Student: The target is the Cu(I)-responsive transcriptional regulator, and the binder is a nanobody.
Target sequence: MNIGQAAKRSGISAKMIRYYEDIGLLPAAKRSDAGYRVYTDADIKTLSFIQHARELGFSSEQMKELLGLWLNSSRQSSEVKQLAEKHIQFLQQKIADMQHMLVILQQSVEQCAGNEQSDCQILKQIEQGVVPEQH
Starting nanobody: QVQLQESGGGSVQAGGSLRLSCVASGSDSNIIATDWYRQAPGKQRELVAGIFISGRTEYGDFVKGRFTISRDNAKNTVYLQMDSLKPEDTAVYYCAAYVVDEYGNLYEYWGHGTQVTVSS

In silico complex, binder last:
Amino acid sequence: MNIGQAAKRSGISAKMIRYYEDIGLLPAAKRSDAGYRVYTDADIKTLSFIQHARELGFSSEQMKELLGLWLNSSRQSSEVKQLAEKHIQFLQQKIADMQHMLVILQQSVEQCAGNEQSDCQILKQIEQGVVPEQH
Amino acid sequence: QVQLQESGGGSVQAGGSLRLSCVASGSDSNIIATDWYRQAPGKQRELVAGIFISGRTEYGDFVKGRFTISRDNAKNTVYLQMDSLKPEDTAVYYCAAYVVDEYGNLYEYWGHGTQVTVSS
Repeated sequence: MNIGQAAKRSGISAKMIRYYEDIGLLPAAKRSDAGYRVYTDADIKTLSFIQHARELGFSSEQMKELLGLWLNSSRQSSEVKQLAEKHIQFLQQKIADMQHMLVILQQSVEQCAGNEQSDCQILKQIEQGVVPEQH
Repeated sequence: QVQLQESGGGSVQAGGSLRLSCVASGSDSNIIATDWYRQAPGKQRELVAGIFISGRTEYGDFVKGRFTISRDNAKNTVYLQMDSLKPEDTAVYYCAAYVVDEYGNLYEYWGHGTQVTVSS
């Protein structure tokens, strides 16, 4: 299948598929006689695995390690478990950090009168540089 | 977030050369690719050239070896050297940068464009 079909089937943009080829997460696609990239069902399975790992928060470097284990039929389950446990600890720390930021913002909102006066704890928190999130 | 500034456009006679520059600024170093696109009035925007973080390059079919994309990482600048210019190359040329965040989301950033005019 061509790159447009692979993107549609995988839900991954053509630019991302070519990026994954560039960094070695996906093997370089073979070329047809007409010169366009050809993707296989195995490539779609690899793209799906990458997408699911990314949804779990794995980095590109961690995905290289995870893909290596996934494709290695001689892998030990302890190796996969250790990688996953390390990532769980990372995710737990991020959750704790976000919860801390949430508490700070909630306290600032409670201290802000929400009236026509100019004094507002929310703005003071932003001024001091303890801002949980910017959109 | 990334801000892009194109420069180097202008008017040139057919057969001449121009070098376009795209300077990237901002706090983000996760640019995975930078592309040059062009759009002539009434036509669709088309890829001219692209360069990936690895240094791999890609070119639109119409380029036929006339243009060369390159990157200077020290200056955060991507260049498009355009040689043997034709009147058909007259267009607004846009720089685009592609960024992947820590969650794998792809973001596109675009410059405002620089006009290239090739007279016969």

Tutor: Structures and verdicts alike are computed: each call on binding comes from a model's score for the interface, and none from a measurement. Residues are counted straight along each chain, not by an antibody scheme.

Student: The first mutant carries three swaps, I32T in CDR1 plus Y98S and V100T in CDR3. What do the old residues touch?

Tutor: I32 lies against the target's Y19, Y98 against its K15, and V100 against its M16. The mutant ranks worse than the starting design, which stays the current lead. The model can't place the new side chains with confidence, so there are no new contacts to read. All three swaps give up greasy or aromatic surface for small polar groups, which probably costs contact, but nothing here separates their shares.

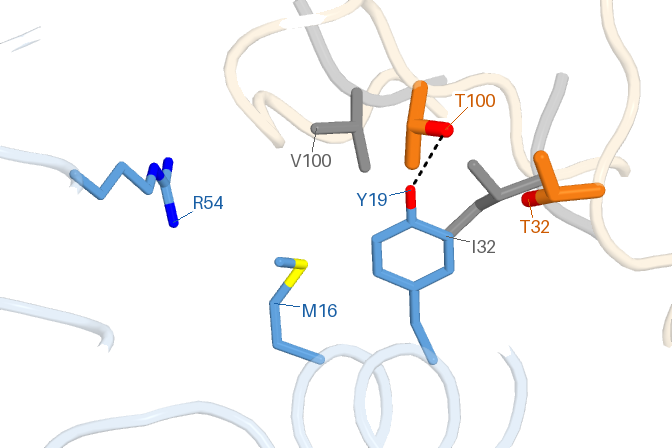
I32T and V100T in the binder, with old side chains in gray, new ones in orange and the target's M16, Y19 and R54 in blue. Throughout, dashed lines are the polar contacts of just the one model drawn; some don't hold up in repeat predictions, and the text doesn't count them.

Student: Next is S54F, a single swap in CDR2. S54 hydrogen-bonds to the target's D22 through both its side chain and its backbone. Does a large ring work there?

Tutor: This one ranks far worse, and the lead is unchanged. F54 has no reliable placement in the model. A likely reason is size: a bulky ring replaces a small polar side chain right beside D22.

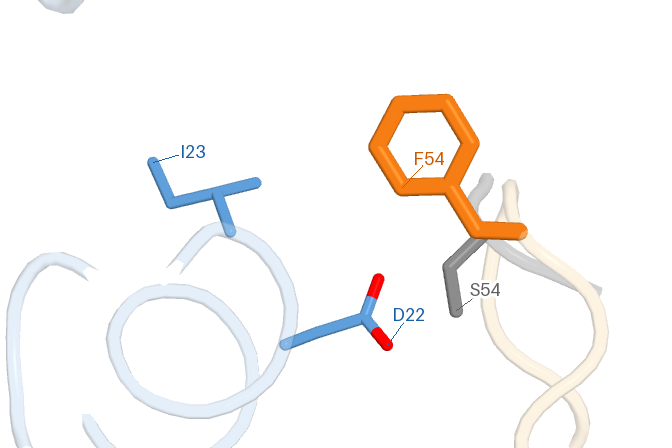
S54F in the binder, beside the target's D22 and I23.

Student: Then three CDR3 swaps together: V100I, Y103L and L106M. V100 touches M16, L106 touches K15 and M16, and Y103 only grazes R54 and K94.

Tutor: That mutant ranks level with the current lead, so it isn't carried forward. I100 reaches Y19 as well as M16, M106 keeps both of its predecessor's contacts, and L103 still just grazes R54. Elsewhere, S54 loses its backbone hydrogen bond to D22. Greasy side chains replace greasy ones at 100 and 106, which may be why so little changes.

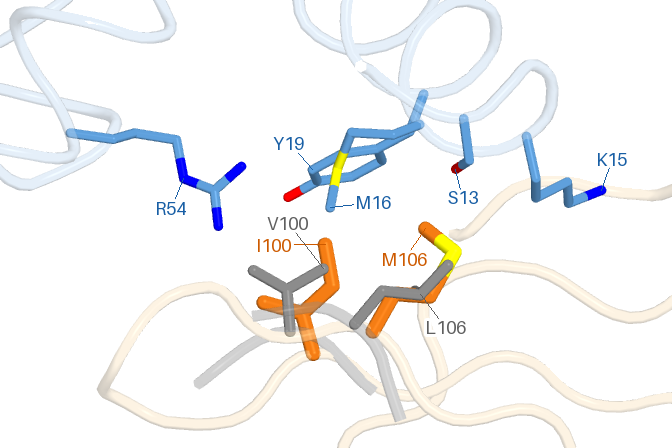
V100I and L106M in the binder, near the target's S13, K15, M16, Y19 and R54.

Student: Y98Q tests one of the first mutant's positions alone. Y98 rests on the target's K15. Could glutamine do that job?

Tutor: Not according to the prediction: the swap ranks worse and is dropped. Q98 can't be placed confidently. Glutamine has no aromatic ring to lay against K15, and that is the probable loss.

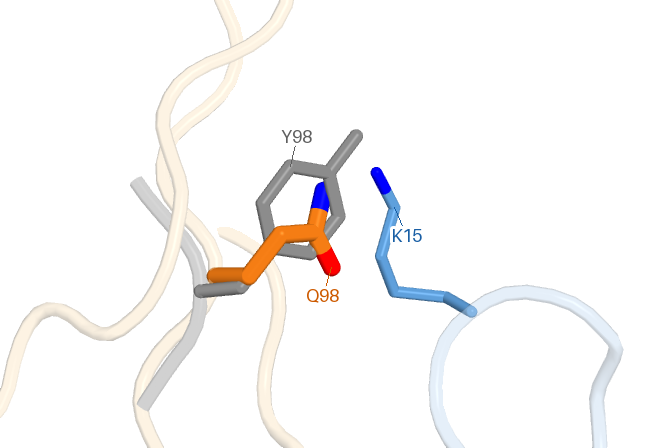
Y98Q in the binder, beside the target's K15.

Student: Now G104L, also in CDR3. Glycine has no side chain, and G104 makes only slight contact with M16 and R54.

Tutor: Here the mutant ranks better and becomes the current lead. L104 settles among the target's Y20, R54, S60 and M63, and its backbone hydrogen-bonds to R54. Its neighbors gain too: V100 reaches Y19, E102 pairs backbone to backbone with S60, and the backbone of Y103 bonds to R54. S54 loses its backbone bond to D22. The gain plausibly comes from greasy surface filling a spot that glycine left empty.

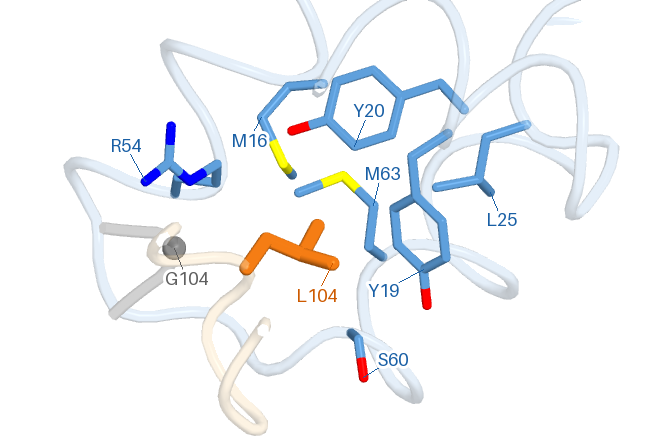
G104L in the binder, among the target's M16, Y19, Y20, L25, R54, S60 and M63.

Student: On that lead, three swaps go in together: A33N in CDR1, with I53A and E58D in CDR2. A33 and I53 have only faint contact, with K15 and D22 respectively. E58 lies along R18 and forms a salt bridge with it.

Tutor: No real change in rank, so the lead stands. N33 gains a hydrogen bond to K15, A53 touches nothing steadily, and D58 keeps the salt bridge to R18. Against that, F52 lets go of K15 and Y19, and S54 loses its hydrogen bond to D22. Gains and losses may roughly cancel.

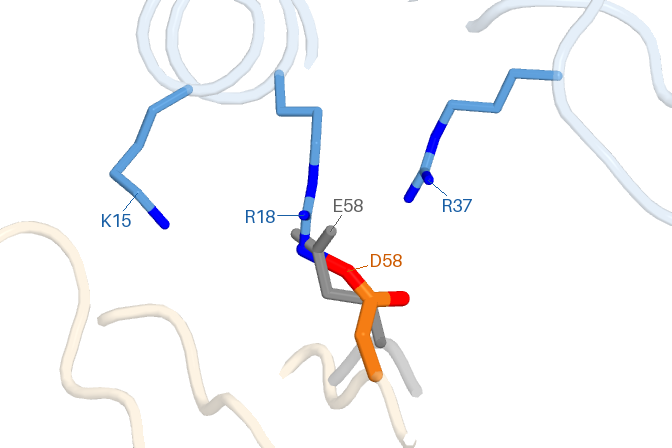
E58D in the binder, facing the target's K15, R18 and R37.

Student: So what if position 58 loses its charge altogether, as in E58V? The glutamate is still the one paired with R18.

Tutor: Binding is predicted to weaken greatly, and the mutant is discarded. V58 has no dependable position in the model. Valine has no negative charge to offer R18, a sensible explanation given that aspartate, which has one, is tolerated in the previous mutant.

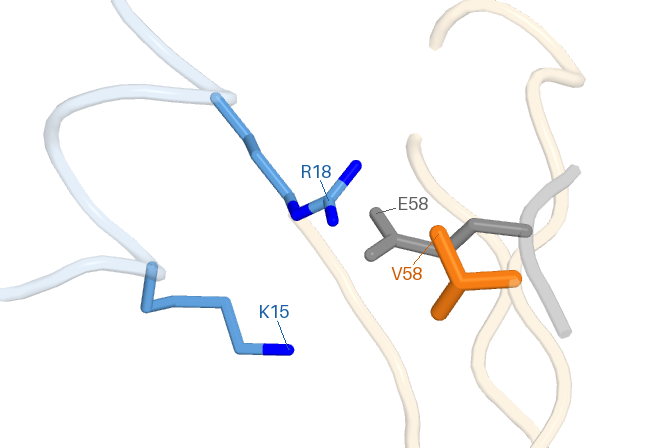
E58V in the binder, beside the target's K15 and R18.

Student: Perhaps a larger side chain makes up for it. The next mutant has E58W together with Y98W, so R18's partner and the ring on K15 both become tryptophan.

Tutor: It ranks far worse than the current lead, which remains in place. Neither tryptophan can be located with confidence. E58W again removes the negative charge facing R18, and that probably hurts, but the pair was changed together, so Y98W can't be judged separately.

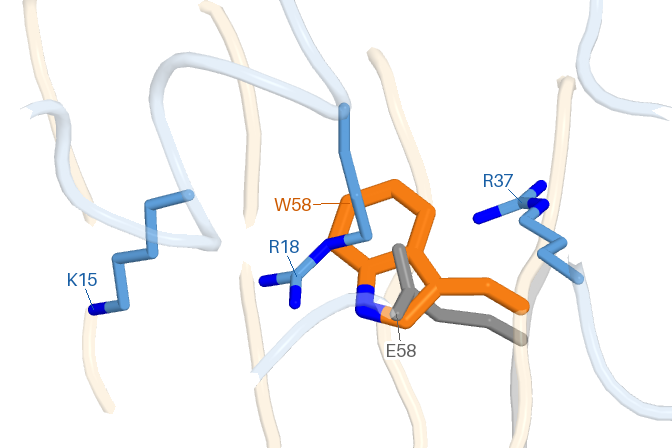
E58W in the binder, near the target's K15, R18 and R37.

Student: The next mutant trims three greasy side chains: F52L in CDR2, then L104A and L106S in CDR3. What is at stake?

Tutor: Quite a lot of surface. F52 touches K15, R18, Y19 and D22; L104 touches Y20, R54, S60 and M63, with its backbone bonded to R54; L106 touches K15 and M16. The result ranks far worse, and the lead keeps all three residues. No new contacts can be trusted. Every swap makes the side chain smaller, so lost greasy contact is a fair guess, though not one that can be pinned on any single position.

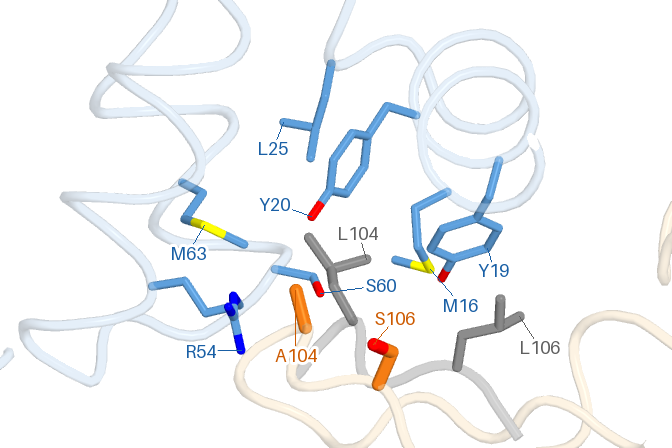
L104A and L106S in the binder, among the target's M16, Y19, Y20, L25, R54, S60 and M63.

Student: Now I32L in CDR1 with Y103P and N105S in CDR3. I32 touches Y19. Y103 lies over G57, F58 and S59 while its backbone bonds to R54, and N105 hydrogen-bonds to R54.

Tutor: A large predicted loss, so this mutant goes no further. None of the three new residues has a confident placement. Two of the swaps alter residues that meet R54, but the contacts don't show which change does the damage.

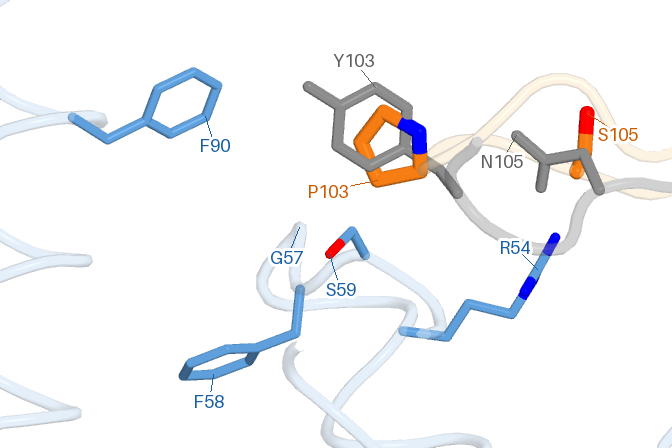
Y103P and N105S in the binder, near the target's R54, G57, F58, S59 and F90.

Student: Two tyrosines come next, D35Y in CDR1 and S54Y in CDR2. D35 forms a salt bridge with K15, and S54 hydrogen-bonds to D22.

Tutor: The double mutant ranks far worse, and the current lead holds. Neither tyrosine is placed reliably. D35Y removes a negative charge facing a lysine, while S54Y puts a bulky ring where S54F also fares badly. Either could be to blame, or both.

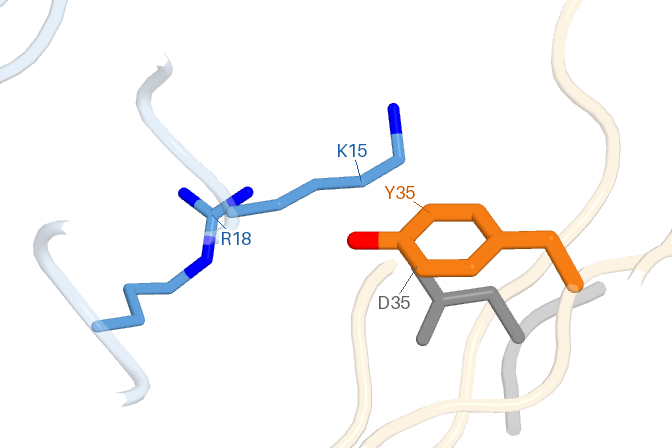
D35Y in the binder, beside the target's K15 and R18.

Student: Then S54T alone, a much smaller step from the same serine and its bond to D22.

Tutor: This swap ranks about the same as the lead and isn't adopted. T54 rests against D22 but no longer hydrogen-bonds to it. F52 also loses touch with Y19 and D22, and E58 keeps less of its contact with R18. Since the rank holds without that hydrogen bond, the side chain's modest size may matter more here than the bond itself.

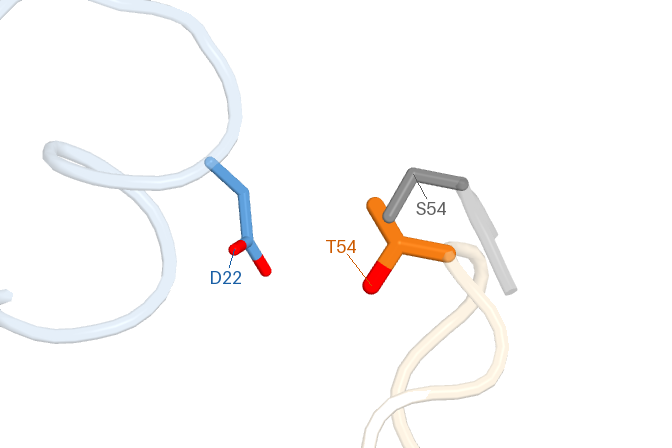
S54T in the binder, beside the target's D22.

Student: Two prolines now, I32P and S54P, along with L106I. The old residues touch Y19, D22, and the pair K15 and M16, in that order.

Tutor: Its rank falls far below the current lead's, and all three swaps are dropped. The model gives no trustworthy positions for the new residues. Nothing in the contacts says which of them is responsible.

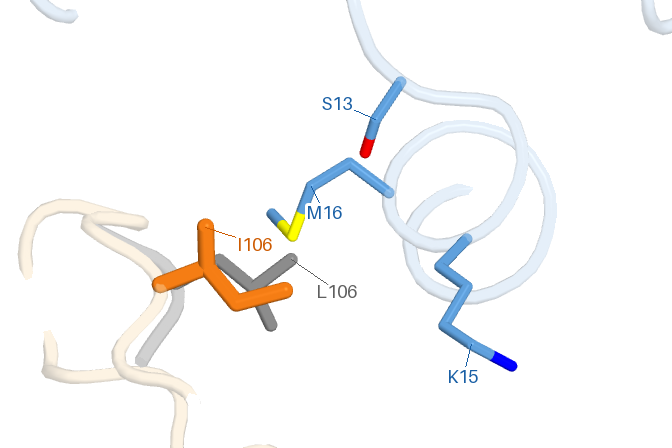
L106I in the binder, near the target's S13, K15 and M16.

Student: L104R returns to the leucine that sits among Y20, R54, S60 and M63. Would a long charged side chain be accepted there?

Tutor: The prediction is a much weaker binder, so L104 stays. R104 can't be positioned confidently. A positive charge close to the target's own R54, in a spot that suits a greasy side chain, is the likely problem.

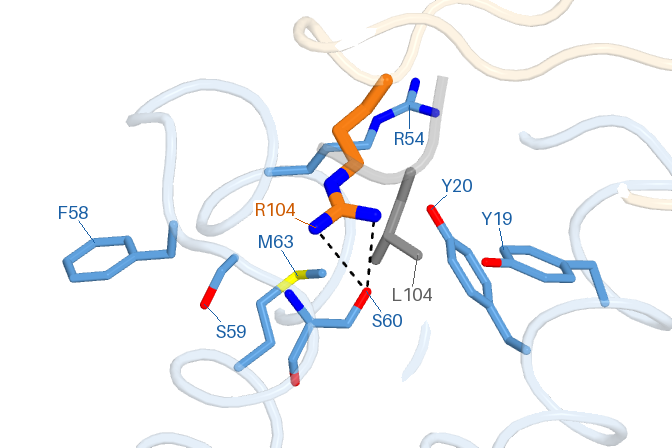
L104R in the binder, among the target's Y19, Y20, R54, F58, S59, S60 and M63.

Student: Next come two CDR2 swaps, R56S and E58D. R56 has a salt bridge with D22 and a side-chain hydrogen bond to the backbone of R18, but it also sits near R37, which has the same charge. E58 is still paired with R18.

Tutor: Together they are predicted to strengthen binding, and this mutant takes over as the current lead. S56 hydrogen-bonds to R18, and D58 makes salt bridges with both R18 and R37. Removing a positive charge from near R37 may help, but R56S is never tried without E58D, so the credit stays shared.

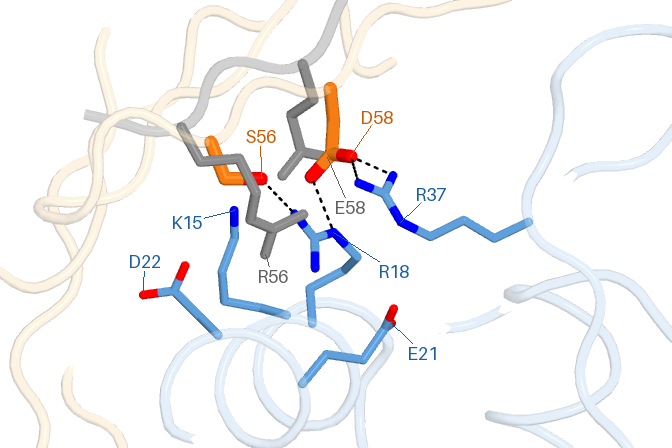
R56S and E58D in the binder, facing the target's K15, R18, E21, D22 and R37.

Student: On the new lead, A33N and I53A come back, this time with I31R in CDR1. I31 and I53 have no steady contact, and A33 only brushes K15.

Tutor: The trio ranks better and becomes the current lead. N33 now lies against Y19, while R31 and A53 touch nothing steadily. Around them, D35 trades its salt bridge with K15 for one with R18, L47 touches R18, and S56 bonds to D22. I32 loses Y19, and F52 loses K15. The contacts don't settle which swap matters, and R31 in particular has none to explain a contribution.

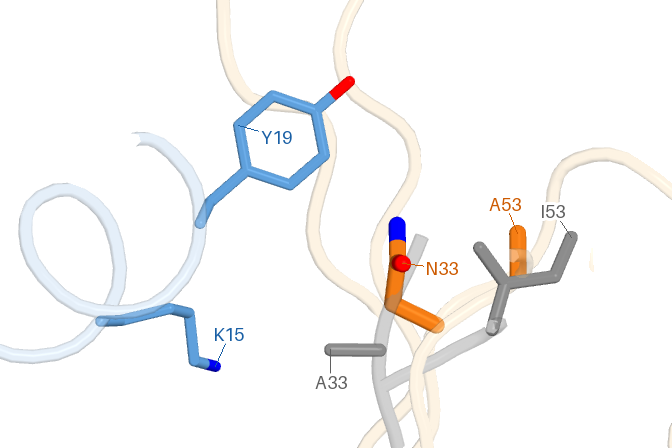
A33N and I53A in the binder, near the target's K15 and Y19.

Student: F52Q and N105W are next. F52 touches R18, Y19 and D22, and N105 hydrogen-bonds to R54.

Tutor: That pair ranks far worse, so the lead keeps both old residues. Q52 touches only D22, and W105 lies against R54 without the hydrogen bond. D58 gains some contact with R18, but N33 loses Y19, L47 loses R18 and S56 loses D22. Swapping a large aromatic side chain for a polar one at 52 probably costs contact, though N105W may share the blame.

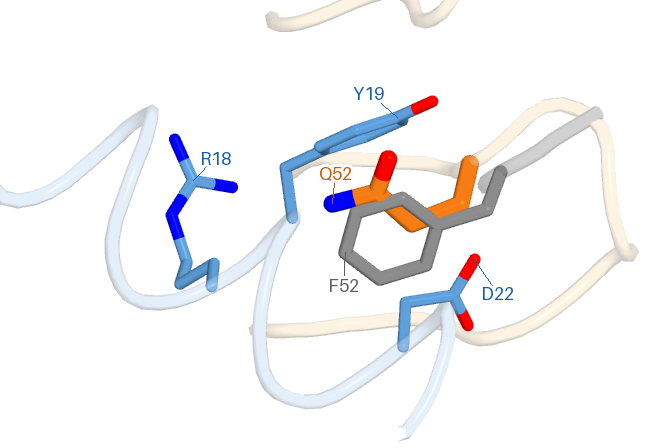
F52Q in the binder, beside the target's R18, Y19 and D22.

Student: Last, G50D in CDR2 and A96E in CDR3 both add negative charge. G50 barely meets R18, and A96 barely meets K15.

Tutor: The mutant ranks on a par with the lead and isn't carried forward. D50 does form a salt bridge with R18, and E96 forms one with K15, but D35 loses its own with R18. Part of the new charge pairing may simply replace the old.

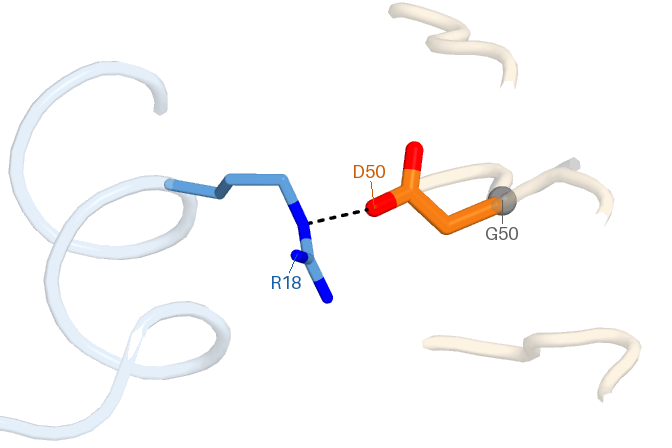
G50D in the binder, beside the target's R18.

Student: Which design is the overall best, then?

Tutor: The one with I31R, A33N, I53A, R56S, E58D and G104L. It ranks far better than the starting design, and the model is moderately confident in its interface.
Final nanobody: QVQLQESGGGSVQAGGSLRLSCVASGSDSNRINTDWYRQAPGKQRELVAGIFASGSTDYGDFVKGRFTISRDNAKNTVYLQMDSLKPEDTAVYYCAAYVVDEYLNLYEYWGHGTQVTVSS

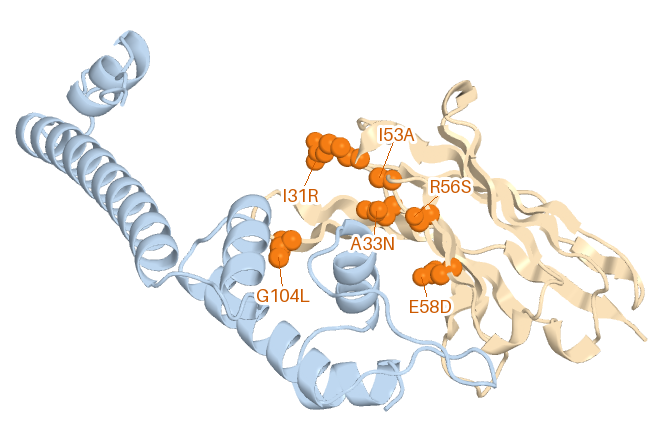
The whole final complex, with the target in pale blue, the binder in pale orange and the side chains that differ from the start as orange spheres.

Student: What does this target want from a binder?

Tutor: The predictions favor three things. First, negative charge facing the target's K15, R18 and R37. Position 58 needs an acid: aspartate is tolerated or appears in better mutants, while valine alone ranks far worse. D35 looks useful for the same reason, though its only swap came alongside S54Y. More acid isn't automatically better, as G50D with A96E shows.

Second, greasy or aromatic surface in the right places. Leucine at 104 has the clearest support, since it beats both glycine and arginine in single swaps. Y98 should keep its ring over K15; glutamine alone ranks worse there. F52 seems worth keeping large and aromatic, and V100 and L106 worth keeping greasy, but those lessons rest on combined swaps, and L106I sits in a mutant that fails.

Third, a small side chain at 54, next to D22. Serine and threonine rank alike, whereas phenylalanine ranks far worse. Serine at 56 looks favorable, but only together with D58. Y103 and N105 meet the stretch from R54 to S59, and the mutants with Y103P, N105S or N105W all rank far worse, so caution is sensible, even if no single swap is proven guilty.

What to avoid, then, is losing the acid at 58, bulk at 54, and positive charge at 104.